The site on nucleoside 2-deoxyribosyltransferase posed a mixed chemical problem: a binder had to cover the largely nonpolar end of a helix while also meeting neighbouring strands, which offered hydrophobic side chains and polar backbone groups. All structures and binding effects described here were computed, and none was measured.

Target sequence: MKKIYISGKITNNANYKADFEAAELALKIAGFQPVNPAEEHLPDGATWADYMRHDIKLLCDCDAIYMLNGWRESAGAKIEHKLARDLGIEIIYEIKKPVYNTEYRHAQYMKNREEINRKARARYRAKCGIKAIKEAE

Starting nanobody: QVQLQESGGGLVQSGGSLRLSCAASRNISNLNGMGWYRQAPGNQRELVASIDNNDTTIYVDSVKGRFTISRDIAENTVYLQMNSLNPEDTAVYYCKGYLLRRSGLYSYWGKGTQVTVSS

Modelled complex:
């Protein structure tokens, strides 16, 4: 069973636990053995560097690394990505397709619906310009 | 690209049964795993059951013993047999598939089918 380390943005990501847990589940469903570093706890006083050293040990024990969306915004994930590339550890990316996330997309739509409607009206007017004012429908 | 189409949802009385089907546009033996998720109003979409290419299954605790996931490779279909339904099972049920290709783990969702369990 392929052992896969999960890499992504933890710092300044309020949803990081949920993101890593979702990735862990996805890898399990796909028949892999996930390694989730977000569940690791070091003694009080551990620094960012202490966590990185720990996480690198976990990564080195894996057959592959799974890069979450947004990993390029994470210093730790970029270090892990470069290490995986230099050591020949297989790199697998989270492929973000437009998932129909009704709740998130609905909230974004409601937040900006007035602007969306204004742009749609403006686009319609531009497309239908002088010709659309004519009497025919 | 993989297209997934759910069917078999509907209205059923508490204690009843339904069988959901998820038809795939590609041979399901080429997918790494498939599963059923559900979303009740106001909740996040959550796993119900999954099955991989070795027929290893995962069930959430709330459905163990009541739901059975299975697949039929010849029909390119994954099933969810739902027995002893209760109102808390009311949700939109989604099929999801996973495919590993060229350094990427792809996933595909169906459009969902409504299951409503009345008291």

Residues are numbered sequentially along each chain, without an antibody numbering scheme. Initially, the nanobody's framework, CDR1 and CDR2 lay against target residues Leu25 to Gly31, while CDR3 reached from that helix to the strands. Each variant was compared with its parent, the best design up to that point.

The first variant combined D52T and S103G. Binder Asp52 in CDR2 had rested on target Gly31, and Ser103 in CDR3 had grazed target Tyr93. The pair was predicted to strengthen binding and was carried forward. Thr52 kept the Gly31 contact, and Gly103 formed a backbone hydrogen bond with Tyr93. In a shifted pose, binder Leu105 gained contact with target Ala30 and a backbone bond to target Ile95, while binder Leu47 and Ile58 loosened from the helix. Glycine may have let the loop approach the strand, although neither change was tested alone.

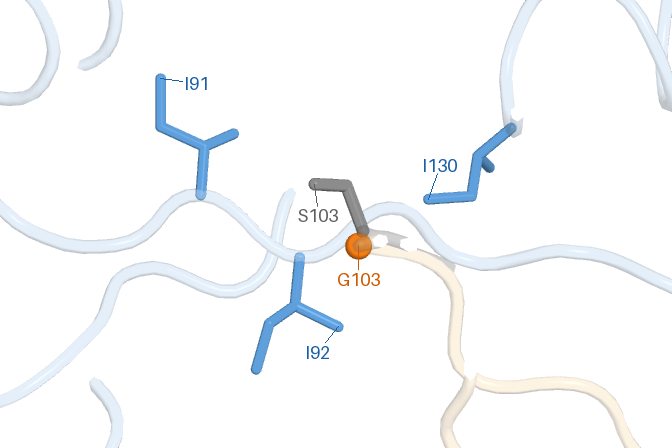
S103G near target Ile91, Ile92 and Ile130, with the old binder laid onto the new pose (old side chain gray, new orange, target residues blue). Here and below, any dashes link polar atoms that lie close in one sampled model; only those that persist from model to model count as bonds in the text.

T52W, R101M and G103W replaced the threonine on target Gly31, an arginine with no steady partner, and the glycine bonded to target Tyr93. This variant was expected to reduce affinity greatly. It could not be placed reliably on the target, possibly because indole rings were too large for two closely fitted positions.

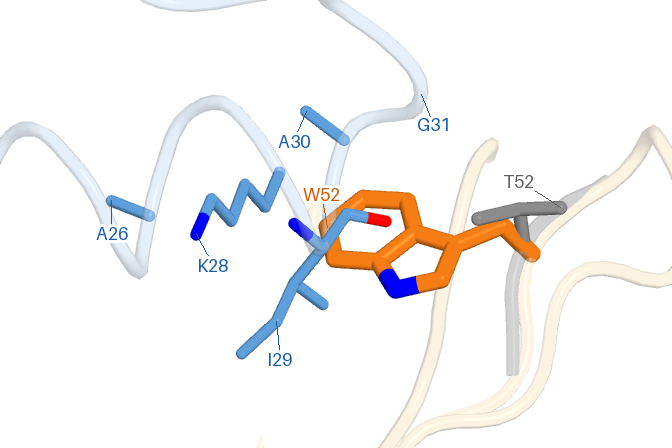
T52W overlaid on the parent's pose, with target Ala26 and Lys28 to Gly31.

S50Y, G103L and L105F came next. Binder Ser50 had touched target Ile29, Gly103 had bonded to the strand, and Leu105 had contacted target Ala30 and Tyr66 alongside its backbone bonds. Binding was predicted to weaken sharply, and no dependable complex emerged. All three side chains grew, which suggested crowding without locating it.

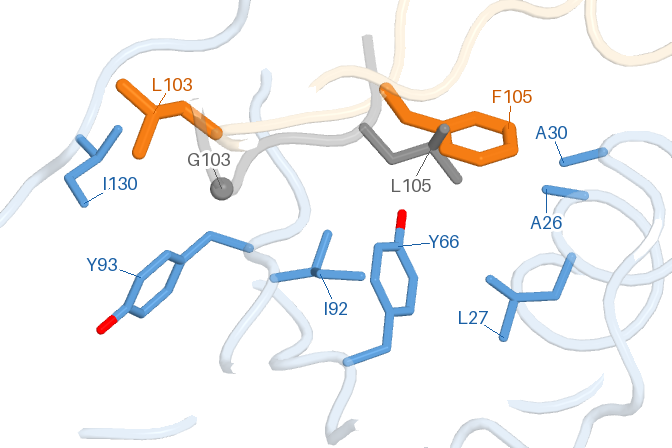
L105F and G103L, with target residues including Ala30, Tyr66 and Tyr93.

L100G and Y106W altered a leucine lying against target Phe32 and Ile92 and a tyrosine against target Ile95 and Ile133. Together they were expected to hurt badly. The binding geometry became uncertain. Removing the leucine side chain plausibly left a hydrophobic patch uncovered, though the larger tryptophan could also have interfered.

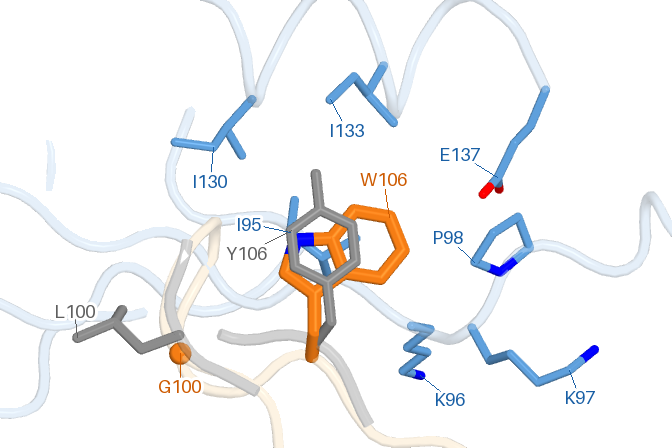
Y106W and L100G on the parent's pose, with target residues including Ile95, Lys97 and Ile133.

R102S and G104P affected lightly engaged positions: binder Arg102 had brushed target Ala126 and Ile130, and Gly104 had skimmed target Ile92, Tyr93 and Ile95. The combination was predicted to be very harmful, with no trustworthy placement. Proline restricts the backbone and lacks an amide hydrogen, so it may have distorted the loop between its hydrogen-bonded neighbours.

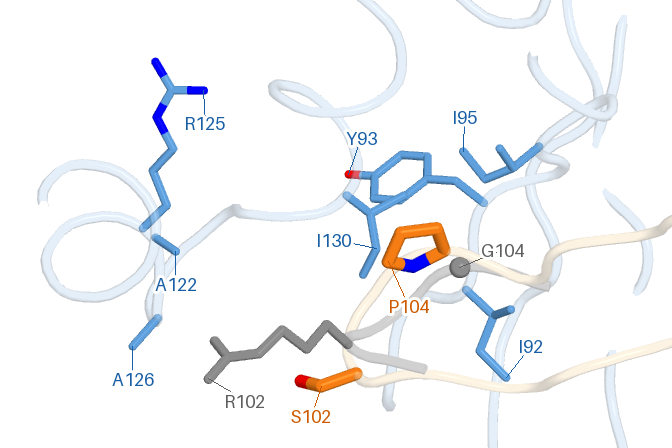
G104P and R102S on the parent's pose, with target residues including Tyr93, Ile95 and Ala126.

I58T and Y98F changed an isoleucine in slight contact with target Lys28 and a tyrosine resting on target Ala26 and Ile29. This pair was predicted to weaken binding. Phe98 kept both helix contacts, but Thr58 had no steady partner. The pose shifted, giving binder Ser107 a backbone bond to target Lys97 and separating binder Leu100 from target Phe32. Lost nonpolar contact may have outweighed the new bond, although the missing tyrosine hydroxyl could also have mattered.

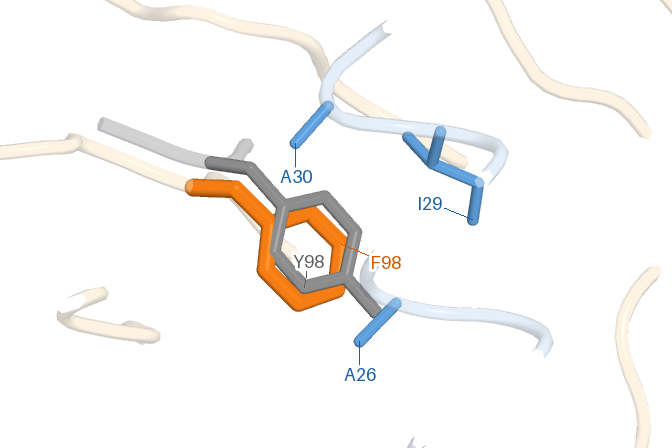
Y98F with target Ala26, Ile29 and Ala30.

L105A, Y106E and Y108F were made together in CDR3. The leucine had met target Ala30 and Tyr66, Tyr106 had covered target Ile95 and Ile133, and Tyr108 had lain along target Lys97. The changes were expected to reduce affinity substantially, and the model gave no reliable interface. Shortening the leucine and putting a carboxylate beside isoleucines seemed likelier causes than the conservative Y108F.

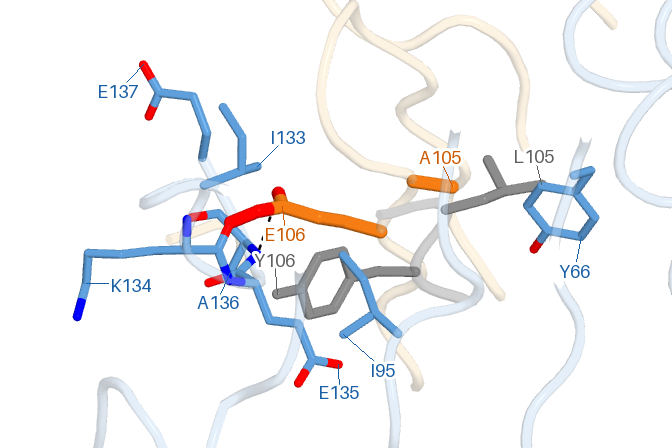
L105A and Y106E, with target residues including Tyr66, Ile95 and Ile133.

Another variant carried Y98H, G104S and L105R, replacing the tyrosine on the target helix, the glycine near the strand, and the leucine on target Ala30 and Tyr66. It was predicted to weaken binding severely. Its contacts could not be assigned with confidence, but histidine and especially arginine were probably poor matches for these nonpolar surfaces.

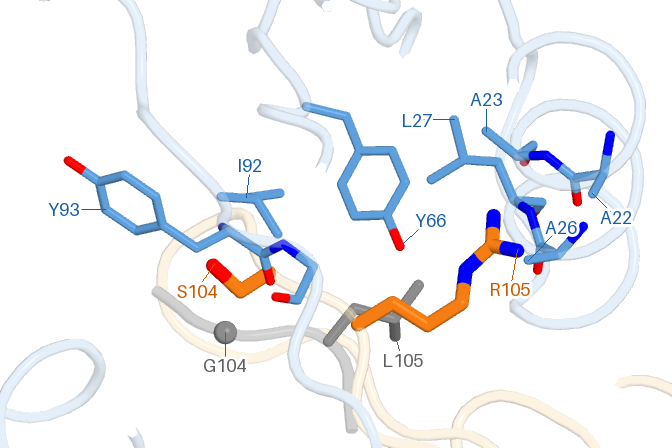
L105R and G104S on the parent's pose, with target residues including Leu27, Tyr66 and Tyr93.

S50N, R102K and Y106L changed the serine on target Ile29, the peripheral arginine near target Ile130, and the tyrosine on target Ile95 and Ile133. The set was expected to hurt considerably and yielded no convincing pose. Because lysine preserved the charge, suspicion fell more on the larger polar group at position 50 or the lost aromatic ring.

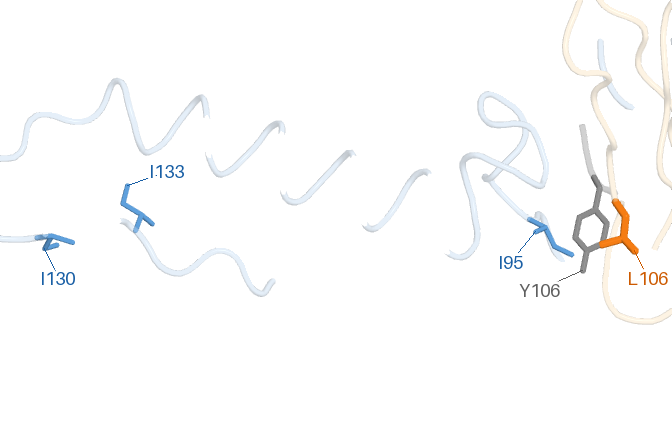
Y106L with target Ile95, Ile130 and Ile133.

Y106L was also combined with N32D and R101G. Besides the tyrosine's isoleucine contacts, binder Asn32 had touched target Ala30, whereas Arg101 had lacked a stable partner. This variant was predicted to be highly harmful, and its placement was unresolved. The recurrence of Y106L hinted that leucine could not replace the ring, but a charge beside Ala30 or a more flexible loop remained possible explanations.

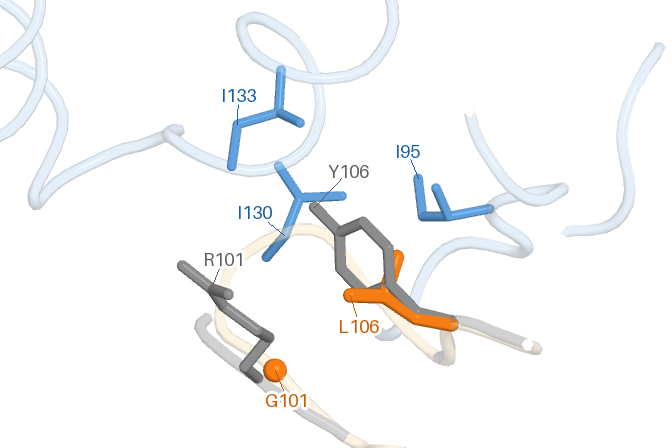
Y106L and R101G on the parent's pose, with target Ile95, Ile130 and Ile133.

S50L and Y98K altered residues that both contacted target Ile29, with the tyrosine also reaching target Ala26. A large reduction in affinity was expected. No well-defined complex was obtained. Lysine may have brought an uncompensated charge onto the helix, and leucine may have needed more room than serine left.

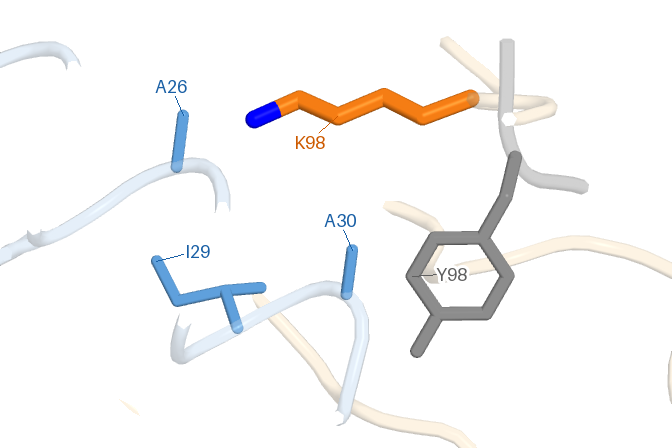
Y98K with target Ala26, Ile29 and Ala30.

R101S and G104I replaced the unengaged arginine and the glycine that skimmed target Ile92, Tyr93 and Ile95. The pair was expected to enhance affinity, and this variant became the parent. Ile104 settled against Ile95, while Ser101 made no steady contact. With a shift in pose, binder Leu105 lost its contact with target Ala30 and its backbone bond to Ile95. The added hydrophobic contact plausibly outweighed those losses, though R101S may have contributed.

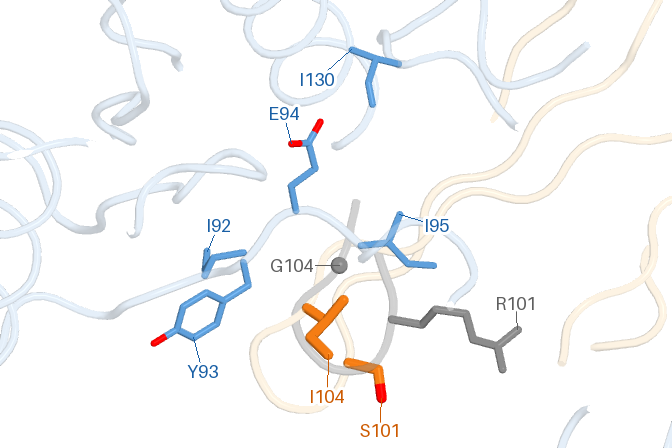
G104I and R101S with target Ile92 to Ile95 and Ile130.

In that parent, N32R and L105T changed the asparagine on target Ala30 and the leucine that touched target Tyr66 and bonded to the backbone of target Tyr93. They were predicted to weaken binding greatly. The nanobody adopted a different pose, with Arg32 forming a salt bridge to target Glu21 and Thr105 only brushing target Leu25. The new ion pair apparently did not compensate for losing the leucine's hold on the strands.

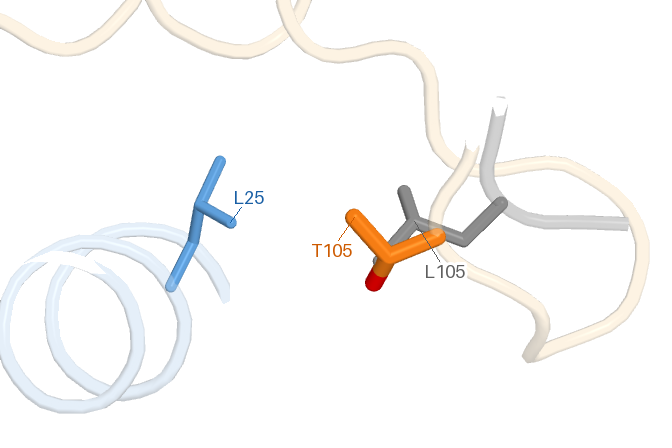
L105T near target Leu25, with the old binder laid onto the new pose.

S50N and L105R revisited the serine on target Ile29 and the leucine on target Tyr66. These changes were expected to hurt severely, leaving no credible binding mode. Each had already appeared in an unfavorable combination, consistent with a need for a small residue at 50 and a nonpolar one at 105, but neither had been isolated.

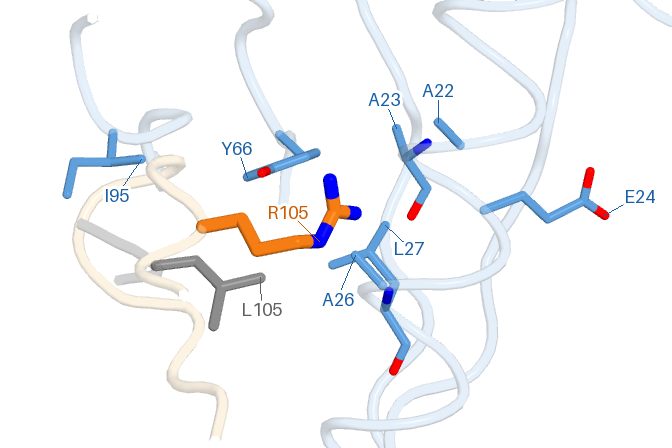
L105R on the parent's pose, with target residues including Ala26, Leu27 and Tyr66.

M34V, I58M and R102S spanned all three CDRs. Binder Met34 had grazed target Ile29, Ile58 had grazed target Lys28, and Arg102 by now had no steady contact. The combination was predicted to be helpful, and all three changes were retained. Met58 lay against both Lys28 and Ile29, whereas Val34 remained marginal and Ser102 unengaged. Methionine's longer, flexible chain offered the likeliest explanation, though its effect was not separated from the others. The tolerance of R102S here also pointed toward proline as the earlier problem in the G104P variant.

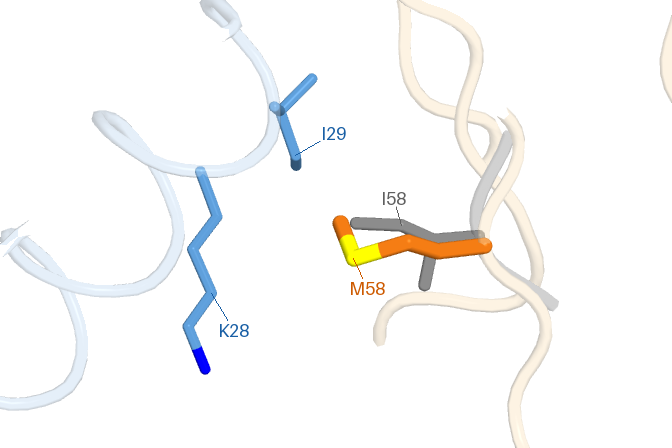
I58M with target Lys28 and Ile29.

G103P and L105P replaced residues whose backbones bonded to target Tyr93, the leucine also touching target Tyr66. The double change was predicted to be strongly harmful. No reliable arrangement was found, probably because proline cannot donate a backbone hydrogen bond and would constrain the loop where it paired with the strand.

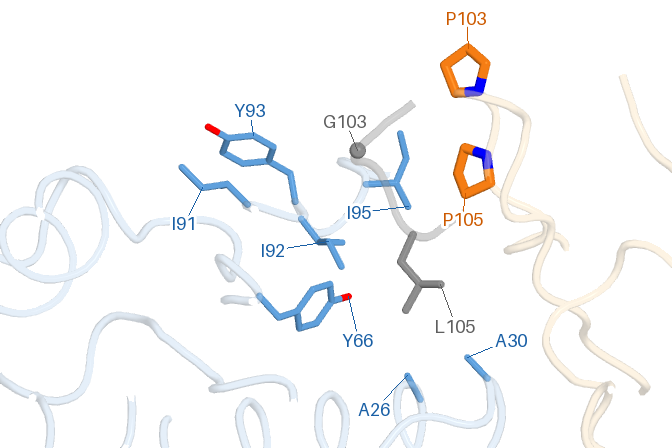
L105P and G103P on the parent's pose, with target residues including Tyr66, Ile92 and Tyr93.

S50R and L100I changed the serine against target Ile29 and the leucine spanning target Phe32 and Ile92. They were expected to reduce affinity markedly. Arg50 kept the Ile29 contact and hydrogen-bonded to the backbone of target Lys28, and binder Tyr37 also reached Ile29. However, binder Met58 lost its helix contacts, and Ile100 touched only Phe32. Arginine may have displaced the methionine, while the differently branched isoleucine seemed unable to reach Ile92.

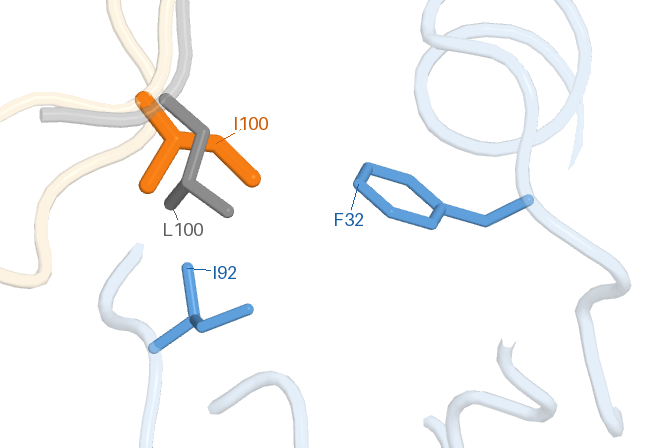
L100I with target Phe32 and Ile92.

The best design overall carried M34V, D52T, I58M, R101S, R102S, S103G and G104I. It was predicted to bind far more strongly than the starting nanobody, and its interface was modelled with confidence.

Final nanobody: QVQLQESGGGLVQSGGSLRLSCAASRNISNLNGVGWYRQAPGNQRELVASITNNDTTMYVDSVKGRFTISRDIAENTVYLQMNSLNPEDTAVYYCKGYLLSSGILYSYWGKGTQVTVSS

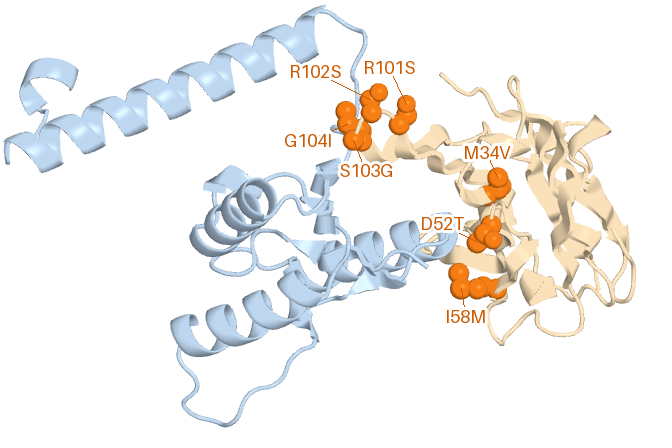
The final complex, with the target pale blue, the binder pale orange and side chains that differ from the start as orange spheres.

Overall, the predictions favored a binder that covered the helix with uncharged side chains and paired its CDR3 backbone with the strand. On the helix side, this meant binder Tyr98 against target Ala26 and Ile29, Leu47 against target Leu25 and Ile29, and a long, flexible Met58 across target Lys28 and Ile29. Compact neutral residues completed that surface, with binder Ser50, Asn32 and Thr52 meeting target Ile29, Ala30 and Gly31, respectively. On the strand side, the favored arrangement had binder Leu100 bridging target Phe32 and Ile92, Gly103 and Leu105 bonded to the backbone of target Tyr93, the Leu105 side chain on target Tyr66, and hydrophobic Ile104 and aromatic Tyr106 on target Ile95. Binder positions 101 and 102 accepted serine.

The predictions disfavored variants with larger residues at binder positions 50, 52 or 103, charges at 32, 98, 105 or 106, proline at 103 to 105, or replacements for Leu100, Leu105 or Tyr106. Because every variant combined several changes, these preferences for individual positions remained inferences.